# Designing a minibinder against a TadE-like protein

The target is a TadE-like protein from Posidoniimonas corsicana, or possibly one domain of it.

Target sequence: MLLVVFALLDLGVAAVRDNTLSKAGRQVAREAVMSSRFAPAGVPSWGPATYSGVLDDGQIAPLVAGTPLPLLSADEVAVTVEWIDGDNAPGDRVRVTLAYDHAPLLGSLLPWGQTALRSETTMCITH

Starting minibinder: SEEEEALAELLEAADAAPDPERRERNREFVSRIAIVMSVIRKLLGPSAGRIYRGIADFFKVLLSQ

Predicted starting complex, target first:
Amino acid sequence: MLLVVFALLDLGVAAVRDNTLSKAGRQVAREAVMSSRFAPAGVPSWGPATYSGVLDDGQIAPLVAGTPLPLLSADEVAVTVEWIDGDNAPGDRVRVTLAYDHAPLLGSLLPWGQTALRSETTMCITH
Amino acid sequence: SEEEEALAELLEAADAAPDPERRERNREFVSRIAIVMSVIRKLLGPSAGRIYRGIADFFKVLLSQ
């Protein structure tokens, strides 16, 4: 009985983490598409070079400060931001990928082990 | 059975996701939930219908986000 309860809890935590990754990924993408080479003064300019880091990085953390991150450690969420058309102009696409490895609460007692959670969001630059 | 109905509802919710990658991951979650329900059936027998319903209702919310 206890193993069943912990298995359900683990699946619930994984699902919440997956939903949170999607929300955070959309927020990063929204901010990135506002940071084209035509962005207003005071808005950080990104791209077109691919960015790799973690959600806790100084360049990323302010962008998601208003986004709750339940059950996630920002320093363990891998972030990749790609300008897949090679430029950061309006009409070009930005692809944001977040990744988090969910380790089960009971480790090897569950038959499915670690779950690789991933969120991918693609948006067009509007500026 | 109530177990089968619960799993069918979860699979329907998992298949409603617009992103193919999210649908595949949600189906994996449903597969793992089915394993748990199978264990519950062995421990508590076929009359655990309210437990299956509660599990399905909880995860339908999570998989729909």

All structures and changes in binding described here are computed predictions, not measurements.

## Mutant 1

The combination p.Arg32Phe/p.Phe59Glu/p.Gln65Asp is predicted to bind far worse than the starting design, and yields no reliable model of the complex. In the starting binder, Arg32 on helix 2 lies against target Leu11 and Trp112 and hydrogen-bonds to Thr115. Binder Phe59 on helix 3 covers target Leu11 and Gly12, and the terminal Gln65 hydrogen-bonds to target Asn19. A phenylalanine side chain cannot make the arginine's hydrogen bond, and glutamate brings charge to a nonpolar patch, but the three effects cannot be separated.

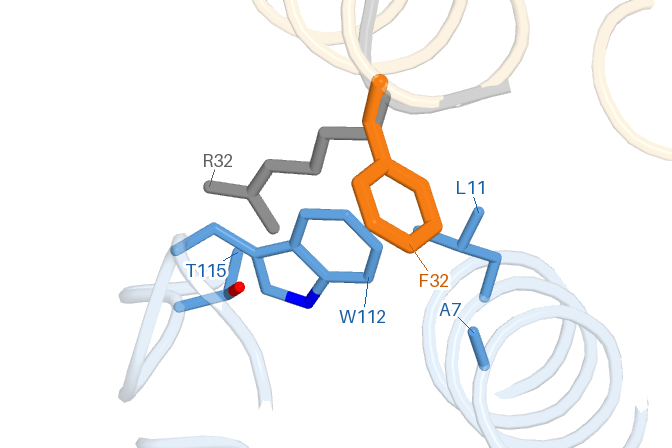
The binder's p.Arg32Phe, laid onto the earlier pose near target Leu11, Trp112 and Thr115, with the old side chain gray, the new one orange and target residues blue. Dashes in these pictures mark polar contacts in a single prediction; the text counts only contacts that most of the models share.

## Mutant 2

With p.Glu21Arg/p.Phe59Glu, the predicted loss is large, and again the binder has no dependable placement. Its Glu21, on helix 2, normally forms a salt bridge with target Arg118, so arginine would turn attraction into repulsion. That may contribute, though the glutamate at binder position 59 is just as plausible a cause.

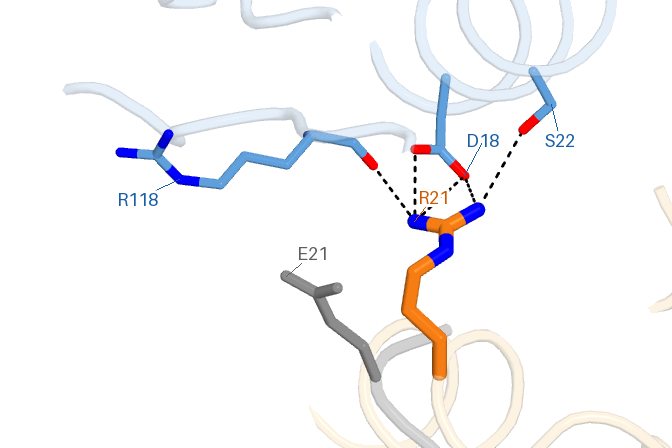
The binder's p.Glu21Arg, with target Asp18, Ser22 and Arg118.

## Mutant 3

The single substitution p.Asn26Arg is predicted to bind far better. Binder Asn26, on helix 2, only grazes target Asp18, whereas the arginine hydrogen-bonds to target Asn19. Its longer reach probably turns an underused position into a polar anchor, and positive charge should be welcome near the aspartate. This becomes the best design so far.

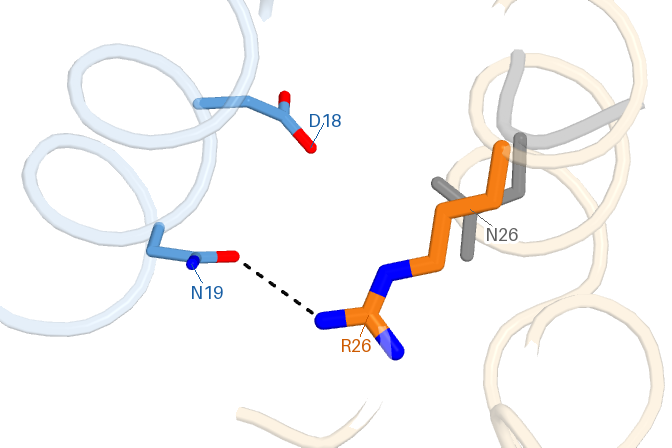
The binder's p.Asn26Arg, with target Asp18 and Asn19.

## Mutant 4

Adding p.Phe29Tyr to mutant 3 brings a predicted loss. Binder Phe29, on helix 2, rests on target Ala14 and Ala15. Tyrosine keeps that packing and adds a hydrogen bond to target Asp18, but the salt bridge from binder Arg22 to the same aspartate disappears. The hydroxyl seems to compete for a partner that was already well served, and phenylalanine stays.

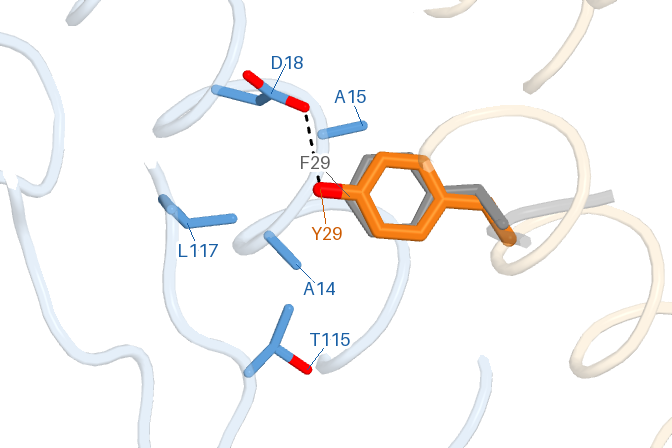
The binder's p.Phe29Tyr, with target Ala14, Ala15 and Asp18.

## Mutant 5

The pair p.Arg50Pro/p.Leu63Phe is predicted to bind better than mutant 3. Both positions are on the binder's helix 3, and neither touches the target consistently before or after, so the contacts do not explain the gain. An effect on the binder's own shape is possible. Both substitutions carry forward in the new best design so far.

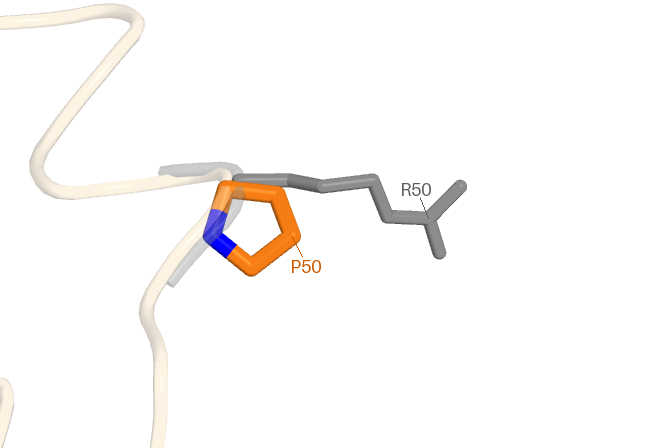
The binder's p.Arg50Pro, with no target residue near enough to draw.

## Mutant 6

A large predicted loss follows p.Arg25Lys/p.Phe58Tyr/p.Phe59Leu, with no trustworthy binding mode. Binder Arg25, on helix 2, packs against target Asp18 and Leu117, forms a salt bridge with that aspartate and hydrogen-bonds to the backbone of target Arg118. Lysine keeps the charge but lacks the broad guanidinium group that can span these partners. On the binder's helix 3, Phe58 only brushes target Gly12, while leucine at 59 would offer less surface to target Leu11 and Gly12. Even chemically conservative substitutions can be costly together, and none is kept.

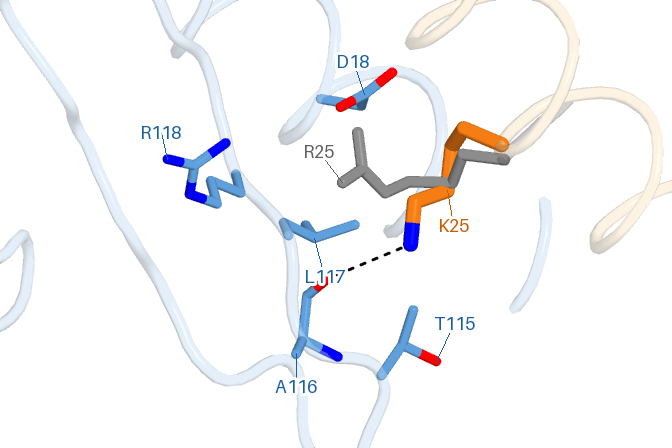
The binder's p.Arg25Lys, with target Asp18, Leu117 and Arg118.

## Mutant 7

With p.Lys42Arg, predicted binding is about the same as for mutant 5. Neither side chain at this position on the binder's helix 2 makes a lasting contact with the target, and the charge is preserved, so little would be expected to change. Lysine is retained.

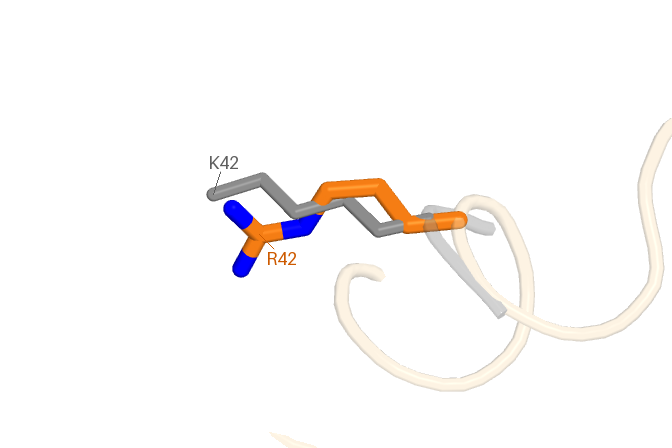
The binder's p.Lys42Arg, with no target residue within drawing range.

## Mutant 8

The combination p.Glu2Pro/p.Ile35Leu/p.Leu44Ala is predicted to bind better than mutant 5. On the binder's helix 2, Ile35 has no consistent target contact, but leucine, branching farther from the backbone, reaches Pro111 in a target loop. Binder position 2, on helix 1, is out of contact either way. So is position 44 on helix 2, although Leu44 did touch target Met1 in the starting design. The new nonpolar contact is a reasonable explanation, but it is not tested alone. All three substitutions enter the best design so far.

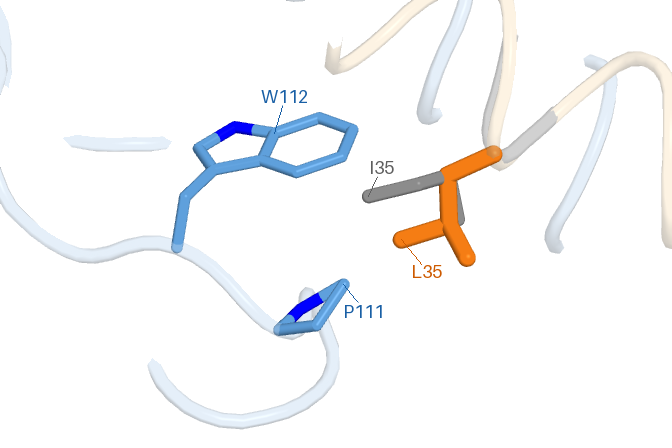
The binder's p.Ile35Leu, with target Pro111 and Trp112.

## Mutant 9

Built on mutant 8, p.Arg25Glu/p.Phe58Thr/p.Phe59Asn is predicted to bind far worse, and the complex cannot be modelled with confidence. Glutamate at binder position 25 would face target Asp18 with a like charge in place of a salt bridge. Helix 3 also trades its rings near target Leu11 and Gly12 for small polar groups. Either could be enough, and all three substitutions are dropped.

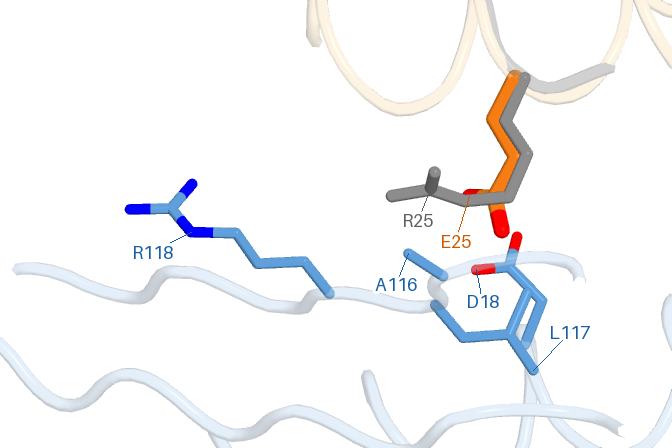
The binder's p.Arg25Glu, laid onto the earlier pose beside target Asp18, Leu117 and Arg118.

## Mutant 10

For p.Ile40Val/p.Phe59Ile/p.Gln65Asp, the predicted loss is large. Valine at binder position 40, on helix 2, still meets target Val4, but isoleucine at 59 no longer holds target Leu11 and Gly12. Binder Asp65 has only a backbone hydrogen bond to target Asn19, without the glutamine's packing.

Elsewhere, binder Leu43 leaves target Met1, binder Leu62 leaves target Val16, and binder Glu21 comes close to the like charge of target Glu120. This suggests a broader shift in fit, perhaps because being hydrophobic is not enough to replace the ring at 59. Mutant 8 remains the best design so far.

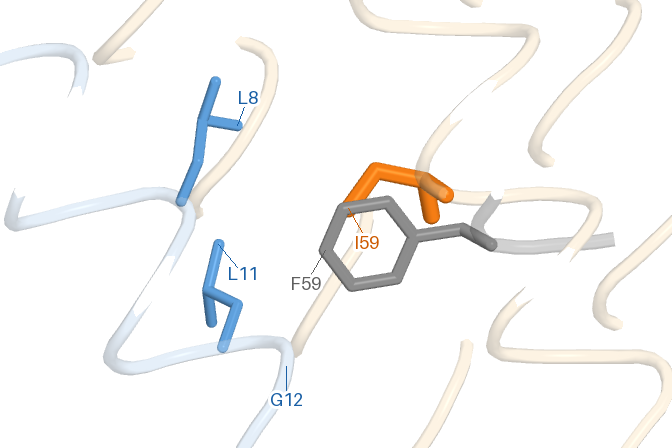
The binder's p.Phe59Ile, with target Leu8, Leu11 and Gly12.

## Mutant 11

On its own, p.Arg32Val is predicted to bind far worse. The binder's valine still contacts target Leu11 and Trp112, but the hydrogen bond to target Thr115 is gone. Binder Glu21 also stops packing against target Arg118, and a new hydrogen bond from binder Arg22 to target Ser22 does not compensate. Arginine, which stays, appears to suit this site because it combines a long aliphatic stem with a polar tip.

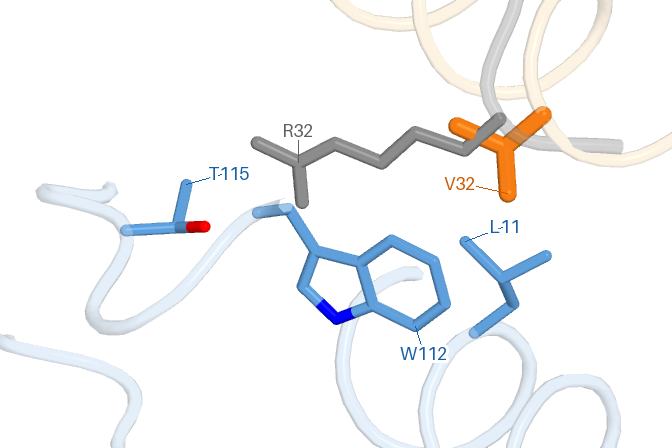
The binder's p.Arg32Val, with target Leu11, Trp112 and Thr115.

## Mutant 12

The substitutions p.Glu21Trp/p.Arg22Pro/p.Ile33Arg give a large predicted loss and leave the binder's position uncertain. Tryptophan cannot keep binder Glu21's salt bridge with target Arg118. Proline cannot replace binder Arg22's salt bridge with target Asp18 or its hydrogen bond to Asn19, and may distort helix 2. Farther along that helix, Ile33 makes only a glancing contact with target Leu11, an unpromising neighbor for a charge. The blame cannot be apportioned, and none is kept.

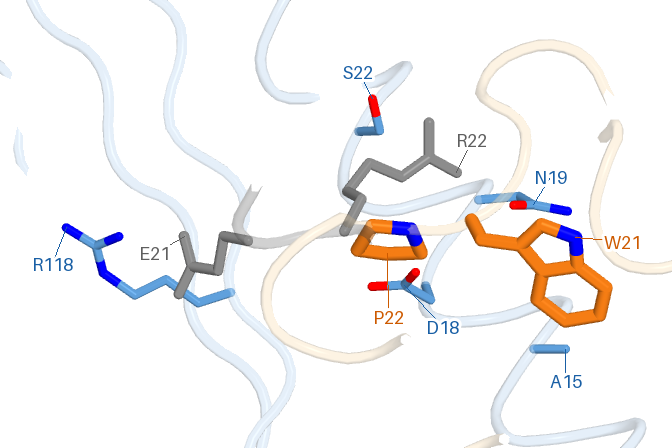
The binder's p.Arg22Pro and p.Glu21Trp, laid onto the earlier pose near target Asp18, Asn19, Ser22 and Arg118.

## Mutant 13

Tested alone, p.Phe59Glu is predicted to bind far worse, with no credible docked structure. Target Gly12, lacking a side chain, leaves room beside Leu11 for the binder's flat ring. A carboxylate there would probably shed water without finding a partner. This substitution could therefore account for the losses in mutants 1 and 2, which say little about their other substitutions. Phe59 stays.

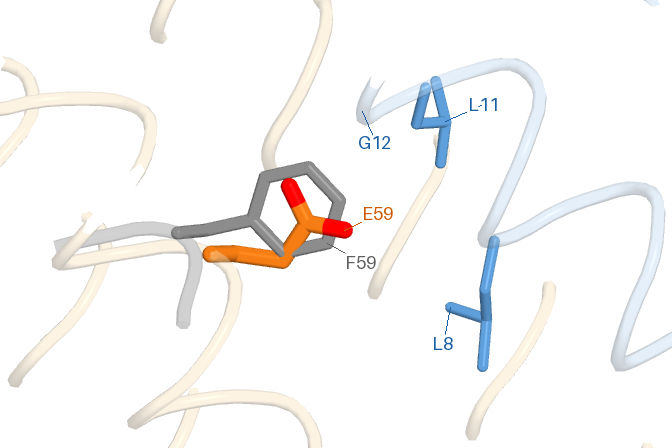
The binder's p.Phe59Glu, with target Leu8, Leu11 and Gly12.

## Mutant 14

The combination p.Leu43Ile/p.Ile55Leu/p.Phe58His is predicted to bind worse than mutant 8. The swapped isomers keep their partners: binder position 43 on helix 2 still meets target Met1, and position 55 on helix 3 still meets target Leu8. Binder His58 gives up the phenylalanine's faint contact with target Gly12. Binder Leu62 also slips off target Val16, while binder Arg22 gains a hydrogen bond to target Ser22. Helix 3 may sit less snugly, but no single cause is established, and the mutant is set aside.

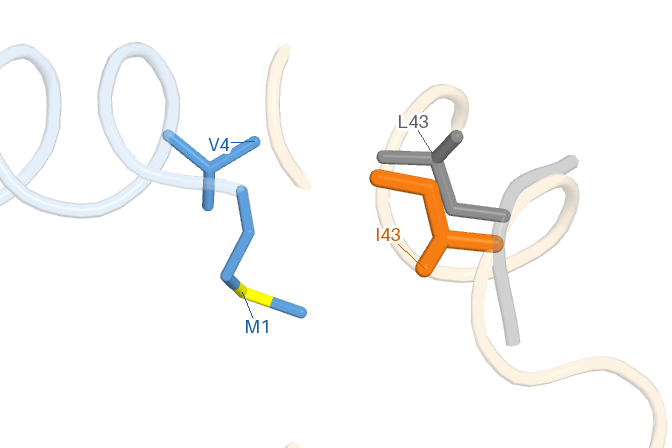
The binder's p.Leu43Ile, with target Met1 and Val4.

## Mutant 15

There is a predicted loss with p.Phe29Gly. Without its side chain, this binder position no longer covers target Ala14 and Ala15, and binder Glu21 loses its packing against target Arg118. The small alanines seem to need a bulky partner, and glycine may also loosen helix 2. The best design so far is unchanged.

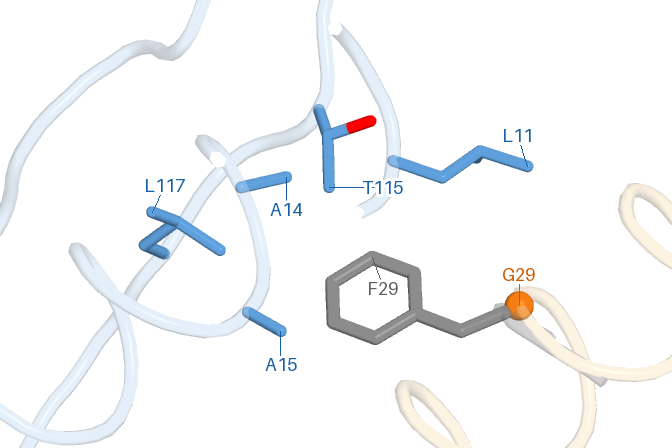
The binder's p.Phe29Gly, with target Leu11, Ala14 and Ala15.

## Mutant 16

With p.Phe29Asn, the design is predicted to bind far worse than mutant 8. The binder's asparagine abandons target Ala14 and Ala15, instead touching target Leu11 and hydrogen-bonding to its backbone. Binder Leu43 also loses target Met1. The loss exceeds that with glycine, which suggests that a polar group on this nonpolar surface costs more than a gap. As with tyrosine, a new hydrogen bond brings no predicted gain, and Phe29 stays.

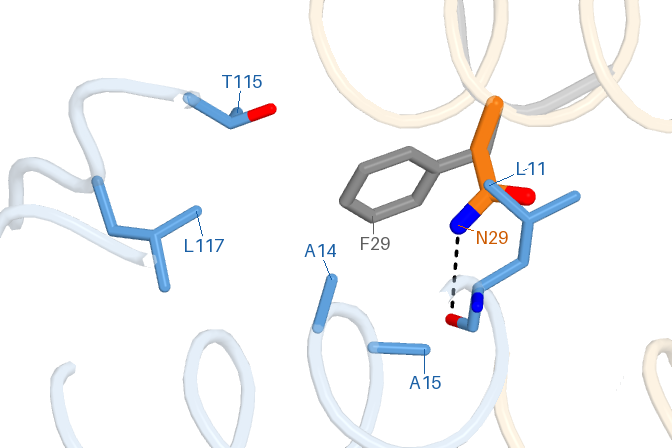
The binder's p.Phe29Asn, with target Leu11, Ala14 and Ala15.

## The resulting design

The best design overall is mutant 8, carrying p.Glu2Pro/p.Asn26Arg/p.Ile35Leu/p.Leu44Ala/p.Arg50Pro/p.Leu63Phe. It is predicted to bind far better than the starting design, with a confidently modelled interface.

Final sequence: SPEEEALAELLEAADAAPDPERRERRREFVSRIALVMSVIRKLAGPSAGPIYRGIADFFKVLFSQ

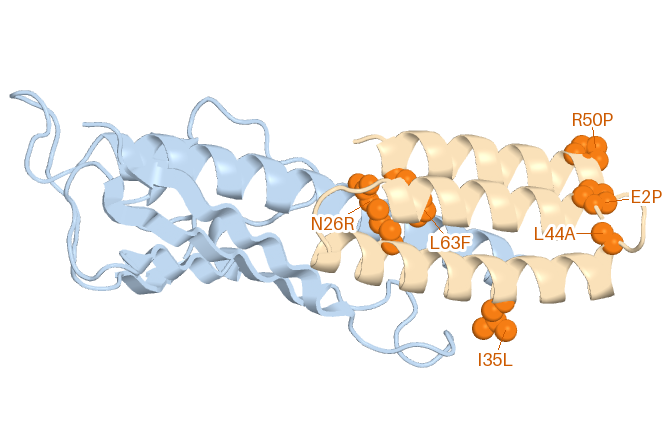
The whole final complex, with the target pale blue, the binder pale orange and side chains that differ from the start as orange spheres.

## What the predictions favor

The predictions favor a binder whose helices 2 and 3 follow the target's first helix from its nonpolar stretch to its polar one. Along the nonpolar stretch, they favor phenylalanine at binder position 29, over target Ala14 and Ala15, and at 59, over target Leu11 and Gly12. Binder Arg32 supplies both packing against target Leu11 and Trp112 and a hydrogen bond to Thr115. The binder's aliphatic Leu35, Val36, Val39, Ile40, Leu43, Ile55 and Leu62 complete this surface, though none is tested alone.

At the polar end, the models favor long hydrogen-bond donors. Binder Arg22 and Arg25 pair with target Asp18, and binder Arg26 and Gln65 engage target Asn19, with Arg26 providing the only gain traced to a single substitution. The acidic binder Glu21 complements target Arg118.

The predictions argue against shrinking either key phenylalanine or making it polar, trading Arg32 for a short nonpolar residue, and adding a hydrogen bond at the expense of an existing salt bridge. Charge reversals opposite target Asp18 and Arg118 also look unfavorable, although they appear only alongside other substitutions.